User: What surface of the target does this nanobody cover? The target is the UPF0235 protein Tagg_1097, from Desulfurococcaceae.

Target sequence: MNPVLQKIVEILRKNIEESSKGVILQVRVKPGSEPEGFTIESDELVFRTSEPAERGRANASLIKYLSRELKIPVSKIDIVYGQREKLKKVLIMDEPADKIIEKLARVLNLF

Starting nanobody sequence: QVQLQESGGGLVQAGGSLRLSCAASGNTDSLYIMGWYRQAPGKEREFVAAIGGDGYTYYADSVKGRFTISRDNAKNTVYLQMNSLKPEDTAVYYCASITSGYWGQGTQVTVSS

Folding the sequences together gives this model.
Amino acid sequence: MNPVLQKIVEILRKNIEESSKGVILQVRVKPGSEPEGFTIESDELVFRTSEPAERGRANASLIKYLSRELKIPVSKIDIVYGQREKLKKVLIMDEPADKIIEKLARVLNLF
Amino acid sequence: QVQLQESGGGLVQAGGSLRLSCAASGNTDSLYIMGWYRQAPGKEREFVAAIGGDGYTYYADSVKGRFTISRDNAKNTVYLQMNSLKPEDTAVYYCASITSGYWGQGTQVTVSS
């Protein structure tokens, strides 16, 4: 288990960029899929939702999930790239990268 | 920019106890997942325990029930309470910031039979 935690942290860092406004998280979204939640697949952070891609429903599901699981207000979470693509960049405002890494490691049930 | 300094190692008889400390200095605002690893001579470094910034803990199976990791965020210090020590616990113990990749210098723990 312990070597997996360190490797997962390294993968998460590859999917997180720091910016002046917070952190930018790269997420591949798979709409119309179960089970809902995050996984690591091929060194990518993957989000599954039963919501369809249409009319921003999968996007809304991603934002709501991040807000709930990371305990961050929805007002601090925005999709800044890839609104109509499966590969998205999500800004999480005013948060340090290592805090987001810790929270995601918990969501991934690795910690 | 972060220094980790372990202390509290030493020689102890089997069945005894030791408490290790890991003092962090520098830019400690970046410390979230902290942990302990150990390395016995001729072996690879192995995970012992981890603690998140929110206090969640995780242990290697070999130490569950005997070791307790804790932290005092006001002092920027992580602790490892080691009880019911066995000769197999003999190793250099390293403190690490798992999320940021910093390592301490290590402290020797020797458990005599």

Expert: It covers a mostly helical face. Numbering each chain sequentially, the target offers Q6, V9 and R13 from one helical stretch, the charged D98, K99, E102 and R106 from another, and N2 and F111 from loops. All three of the nanobody's CDR loops take part, along with its framework residues Y37 and F47.

Every structure and binding verdict here comes from computation rather than measurement. Each variant mutates the nanobody and is compared with the parent, meaning the best design so far.

User: Does the G53->K + T99->Y variant still hold onto the target as well as before?

Expert: No, it is predicted to hold on far less well. In the parent, G53 in CDR2 makes a backbone hydrogen bond to the target's E102. T99 in CDR3 makes one to the target's R13 and rests against its D98. The variant has no reliable docked arrangement, so its contacts are unknown, and neither mutation can be singled out.

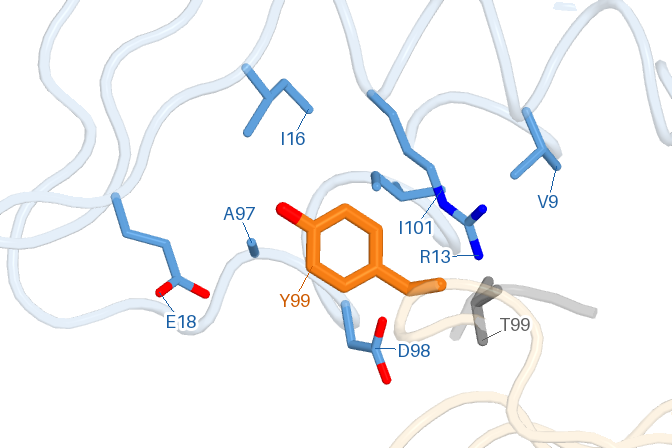
T99->Y near the target's V9, R13, D98 and I101, with the old side chain gray, the new one orange and target residues blue. Each close-up shows one of several predicted models, with close polar atoms joined by dashes; the text counts only contacts that most of the models share.

User: What's the binding outcome of T99->E?

Expert: A large predicted reduction, with no dependable placement on the target. Glutamate might seem a partner for the target's R13, but T99 bonds to that residue through the backbone and also lies against the target's acidic D98. A longer, negative side chain probably fits poorly there.

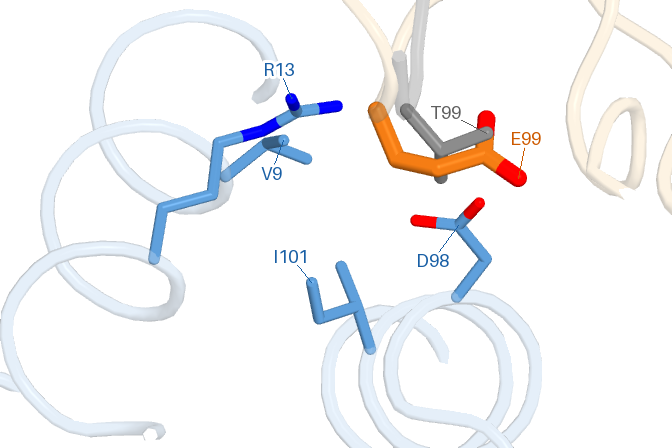
T99->E with the target's V9, R13, D98 and I101.

User: Label the D54->N variant as gain, loss, or neutral with respect to binding.

Expert: Loss, and a large one in the prediction. D54 in CDR2 forms a salt bridge with the target's R106 while sitting near the like-charged E102. Asparagine keeps the shape but removes the charge, and with it both attraction and repulsion. The attraction may matter more in this parent, though the variant's placement is too uncertain to tell.

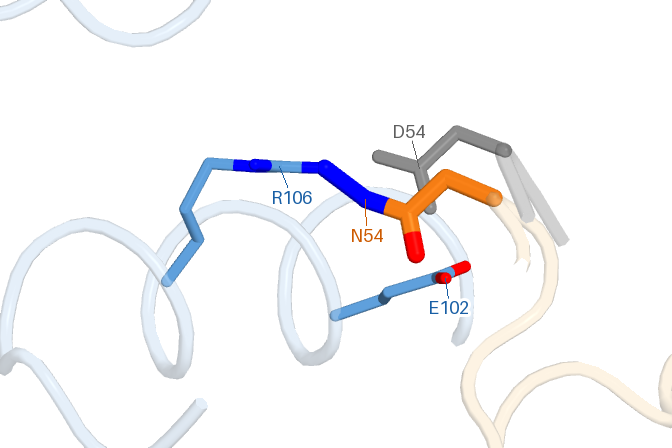
D54->N beside the target's E102 and R106.

User: How would I51->Y + I98->F change the interaction with the target?

Expert: It is expected to weaken it greatly. I51 in CDR2 only grazes the target's F111, while I98 in CDR3 makes a hydrophobic contact with the target's V9. Both become bulkier aromatics, and no convincing complex emerges. Crowding is plausible, but it could come from either position.

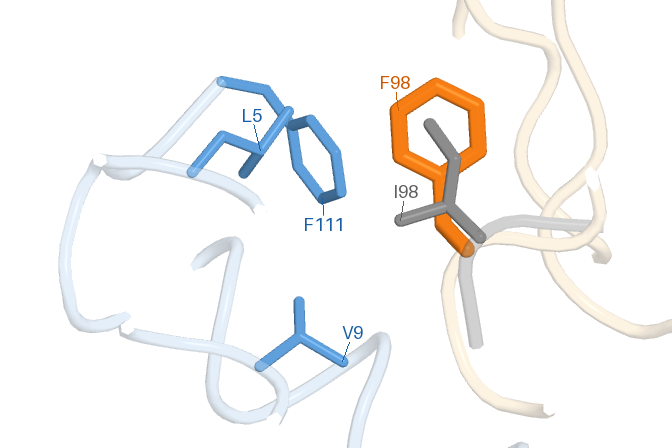
I98->F with the target's L5, V9 and F111.

User: Would the Y32->H variant be a stronger or a weaker candidate for binding the target?

Expert: Much weaker, by prediction. Y32 in CDR1 lies across the target's D98, K99 and E102. Histidine is also a ring, but the variant finds no settled position. Its smaller size may leave it unable to cover those side chains as tyrosine does.

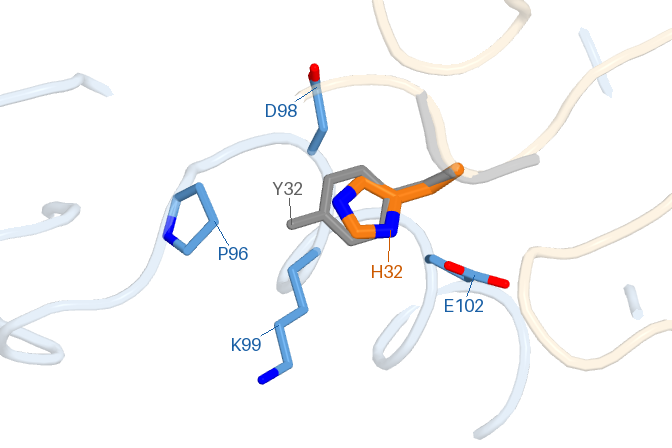
Y32->H facing the target's P96, D98, K99 and E102.

User: Does the D54->N + Y56->D variant hold onto the target as well as the parent?

Expert: No, its modelled hold is far poorer, and its contacts cannot be trusted. Besides neutralizing D54, it removes the CDR2 ring that leans on the target's R106 and F111. D54->N alone already carries a large penalty, so this says little about Y56, except that aspartate there does not compensate.

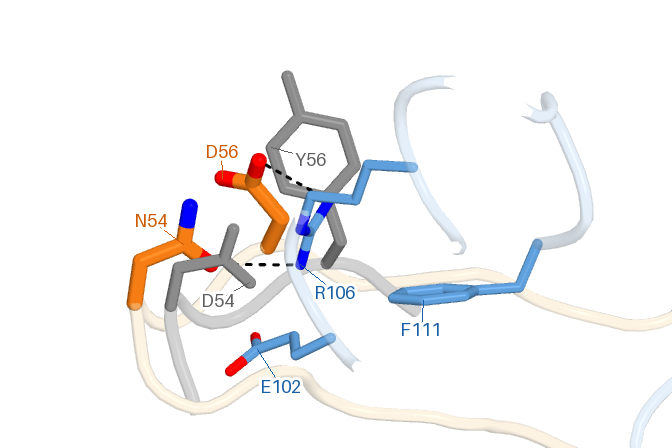
D54->N + Y56->D near the target's E102, R106 and F111.

User: What's the binding outcome of Y32->L + T99->Y?

Expert: A steep computed reduction. Leucine replaces the flat ring over the target's D98, K99 and E102, while tyrosine adds bulk beside its R13 and D98. No credible bound arrangement results. Both positions have already proved sensitive alone, so either could be responsible. The starting design remains the parent.

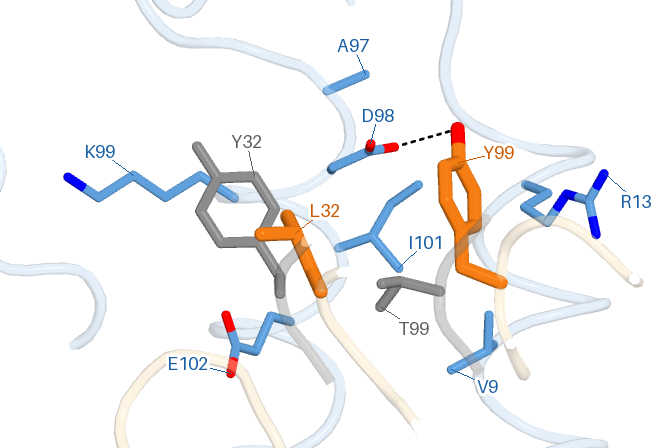
Y32->L + T99->Y with the target's R13, D98, K99 and E102.

User: Is G53->R + Y58->T a gain, a loss, or neutral for binding?

Expert: A large predicted gain, and this becomes the parent. R53 keeps the backbone hydrogen bond that glycine makes to the target's E102. Its positive charge could suit that acidic neighbor, though no salt bridge appears. Also in CDR2, Y58 has no consistent target contact, whereas T58 settles against the target's F111. The smaller side chain may let the loop approach more closely, but the two mutations share the credit.

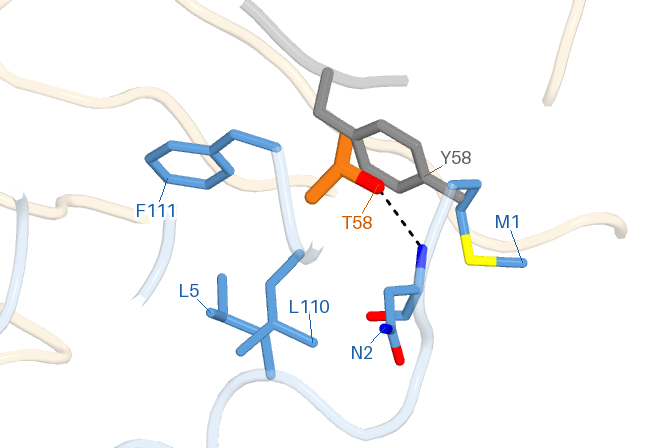
Y58->T near the target's N2, L5, L110 and F111.

User: How would Y32->D change the interaction?

Expert: It would weaken it sharply, according to the prediction, leaving no reliable docking. A short acid replaces the ring between the target's acidic D98 and E102. Repulsion may contribute, but histidine fares badly too, so losing tyrosine's broad surface is the likelier shared cause.

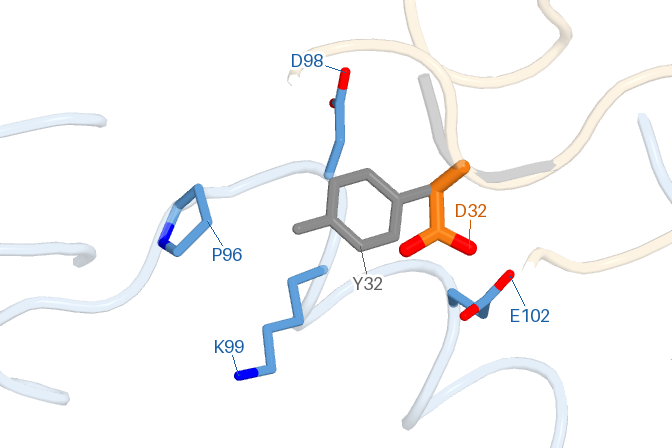
Y32->D, with the variant laid onto the parent's pose, beside the target's P96, D98, K99 and E102.

User: Would G52->A make a stronger or a weaker candidate?

Expert: Stronger, the prediction suggests. G52 in CDR2 only brushes the target's E102 and F111, while alanine sits firmly against both. The nanobody's A50 also comes into contact with F111. The added methyl group seems to fill a small gap, and A52 is carried forward.

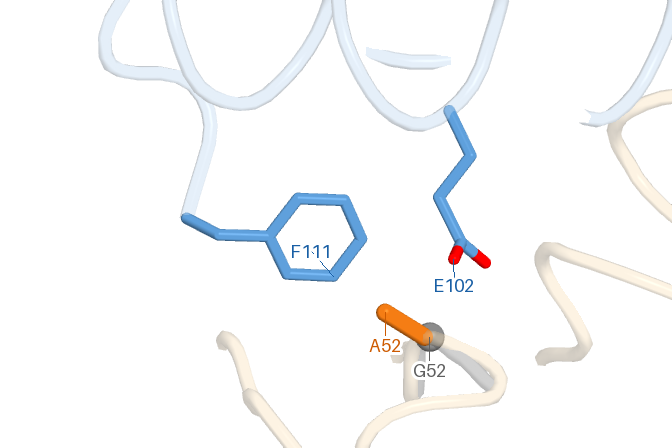
G52->A with the target's E102 and F111.

User: Does the D54->Y variant still hold on as well as before?

Expert: Yes, it is predicted to hold about as well. The salt bridge to the target's R106 disappears, but so does the repulsion from its E102. Tyrosine instead rests against E102, with a backbone hydrogen bond to it. That trade may explain why charge is dispensable here although asparagine does poorly, but the parent has also changed since then. D54 stays.

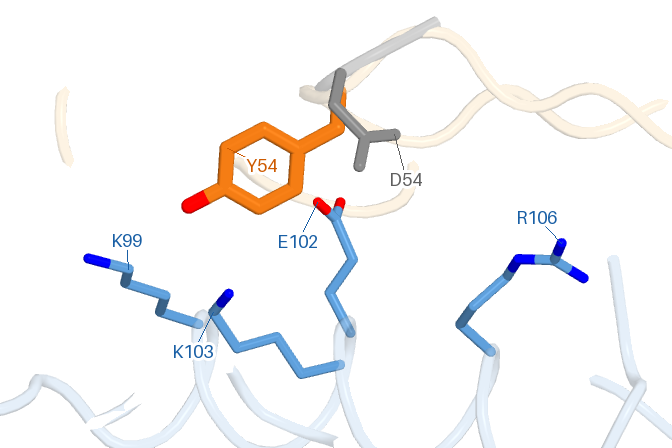
D54->Y among the target's K99, E102, K103 and R106.

User: What's the binding outcome of Y56->F?

Expert: No meaningful shift is predicted. Phenylalanine lies against the target's R106 and F111 just as tyrosine does, although the nanobody's F47 loses touch with the target's N2. The ring appears to matter more than its hydroxyl. The parent keeps Y56.

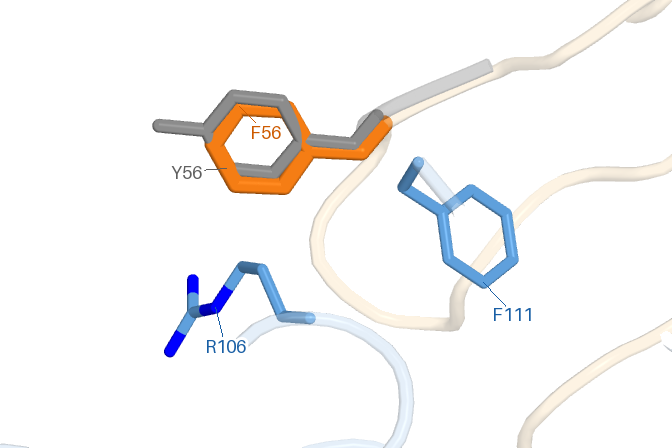
Y56->F against the target's R106 and F111.

User: Label S30->P + D54->E as gain, loss, or neutral.

Expert: Gain, as modelled, and both mutations enter the parent. The longer E54 forms a salt bridge with the target's K103 in place of R106 and adds a backbone hydrogen bond to E102, though it remains near that like charge. In CDR1, S30 skims the target's D98, while P30 makes no lasting contact. The nanobody's A50 also loses its contact with the target's F111. The new bonds point toward E54, but proline could help by stiffening its loop, and neither is tested alone.

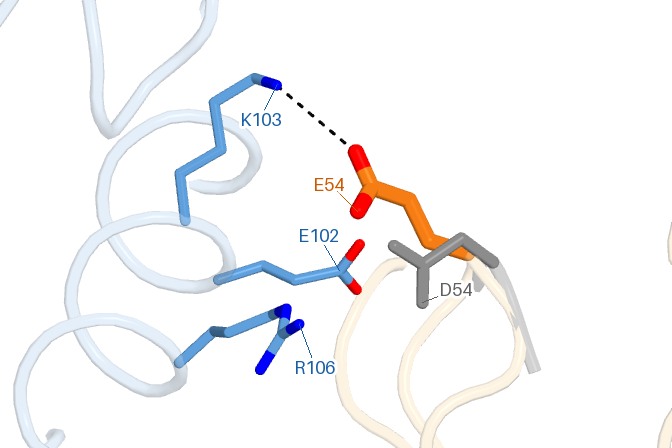
D54->E beside the target's E102, K103 and R106.

User: How would A52->D + T58->Q change the interaction?

Expert: It is predicted to weaken it greatly, despite several new contacts. D52 still touches the target's E102 and F111 and gains a salt bridge to R106, but it brings a negative charge close to E102. T58, which by now touches the target's N2 and F111, gives way to a glutamine that meets F111 and L110 and hydrogen-bonds to L110's backbone.

Nearby, the nanobody's A50 regains the target's F111, and E54 gains a salt bridge to R106 but loses its backbone bond to E102. Placing an acid in alanine's snug site may cost more than the new bonds repay, though glutamine could share the blame.

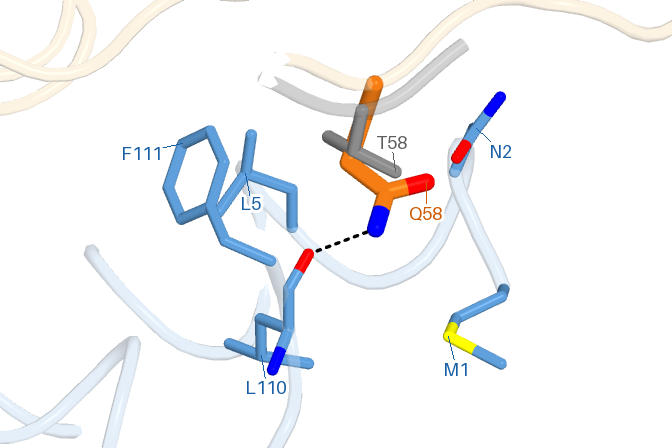
T58->Q near the target's N2, L5, L110 and F111.

User: Would Y32->P + A50->F be a stronger or a weaker candidate?

Expert: Far weaker, it is predicted, with no trustworthy complex. Proline removes the ring covering the target's D98, K99 and E102 and constrains the CDR1 backbone. Phenylalanine adds bulk in CDR2, where A50 lies just within reach of the target's L5 and F111. Losing Y32 could be enough, so the effect of F50 stays unknown.

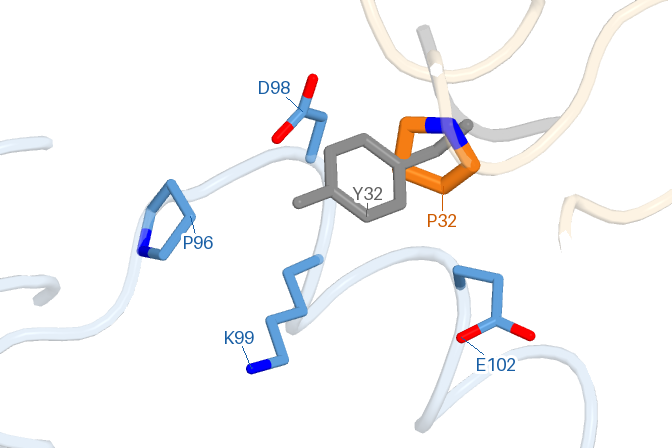
Y32->P facing the target's P96, D98, K99 and E102.

User: Does the R53->K + T57->N variant hold on as well as the parent?

Expert: No, it is expected to hold on less well. K53 keeps the positive charge and the backbone hydrogen bond to the target's E102, and N57 in CDR2 grazes the target's F111 as threonine does. The nanobody's T58 loses contact with the target's N2, but otherwise the contacts do little to explain the decline. Neither mutation is kept.

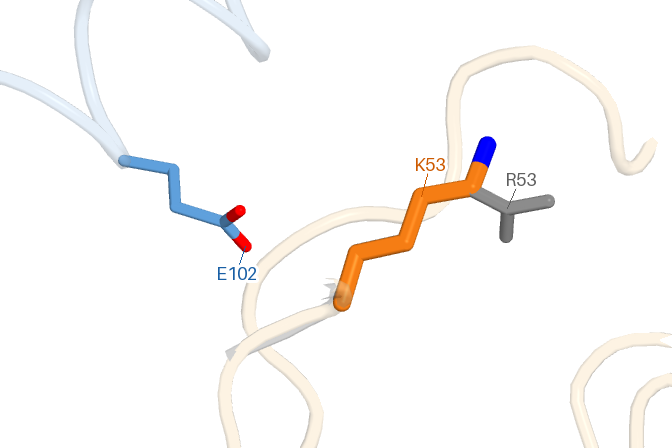
R53->K beside the target's E102.

User: Which design comes out best overall?

Expert: The one carrying S30->P + G52->A + G53->R + D54->E + Y58->T. It is predicted to bind far better than the start, with a confidently modelled interface.

Final sequence: QVQLQESGGGLVQAGGSLRLSCAASGNTDPLYIMGWYRQAPGKEREFVAAIAREGYTTYADSVKGRFTISRDNAKNTVYLQMNSLKPEDTAVYYCASITSGYWGQGTQVTVSS

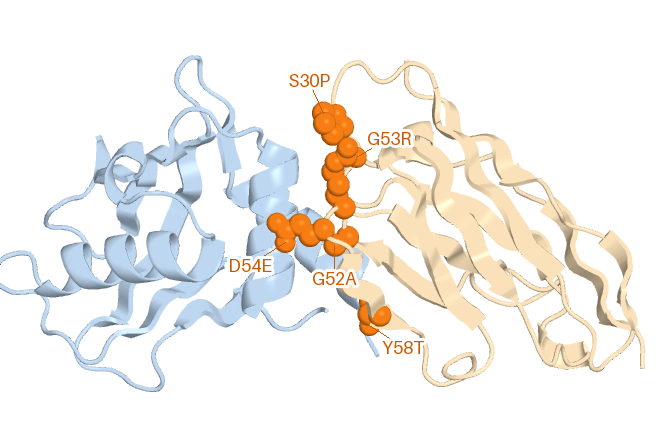
The whole final complex, with the target pale blue, the nanobody pale orange and side chains that differ from the start as orange spheres.

User: What does this target want from a binder?

Expert: The predictions favor close coverage of the target's E102 and F111. The nanobody's I33 and small A52 touch both, a compact T58 meets F111 and N2, and an aromatic ring at 56, tyrosine or phenylalanine, spans R106 and F111. R53 and E54 bond to E102 through the backbone, and E54 pairs with the target's K103. The support for R53, E54, T58 and P30 comes only from paired mutations.

Elsewhere, they favor keeping the nanobody's Y32 over the target's D98, K99 and E102, hydrophobic I98 against V9, and small T99 by R13, D98 and I101. The nanobody's S100 adds a hydrogen bond to D98, and its F47 touches N2.

They argue against replacing Y32, putting glutamate at 99 or using asparagine at 54. With less certainty, they also disfavor an acid at 52 and added bulk at 51, 98 or 99. On this charged surface, a good fit seems to count for more than extra salt bridges.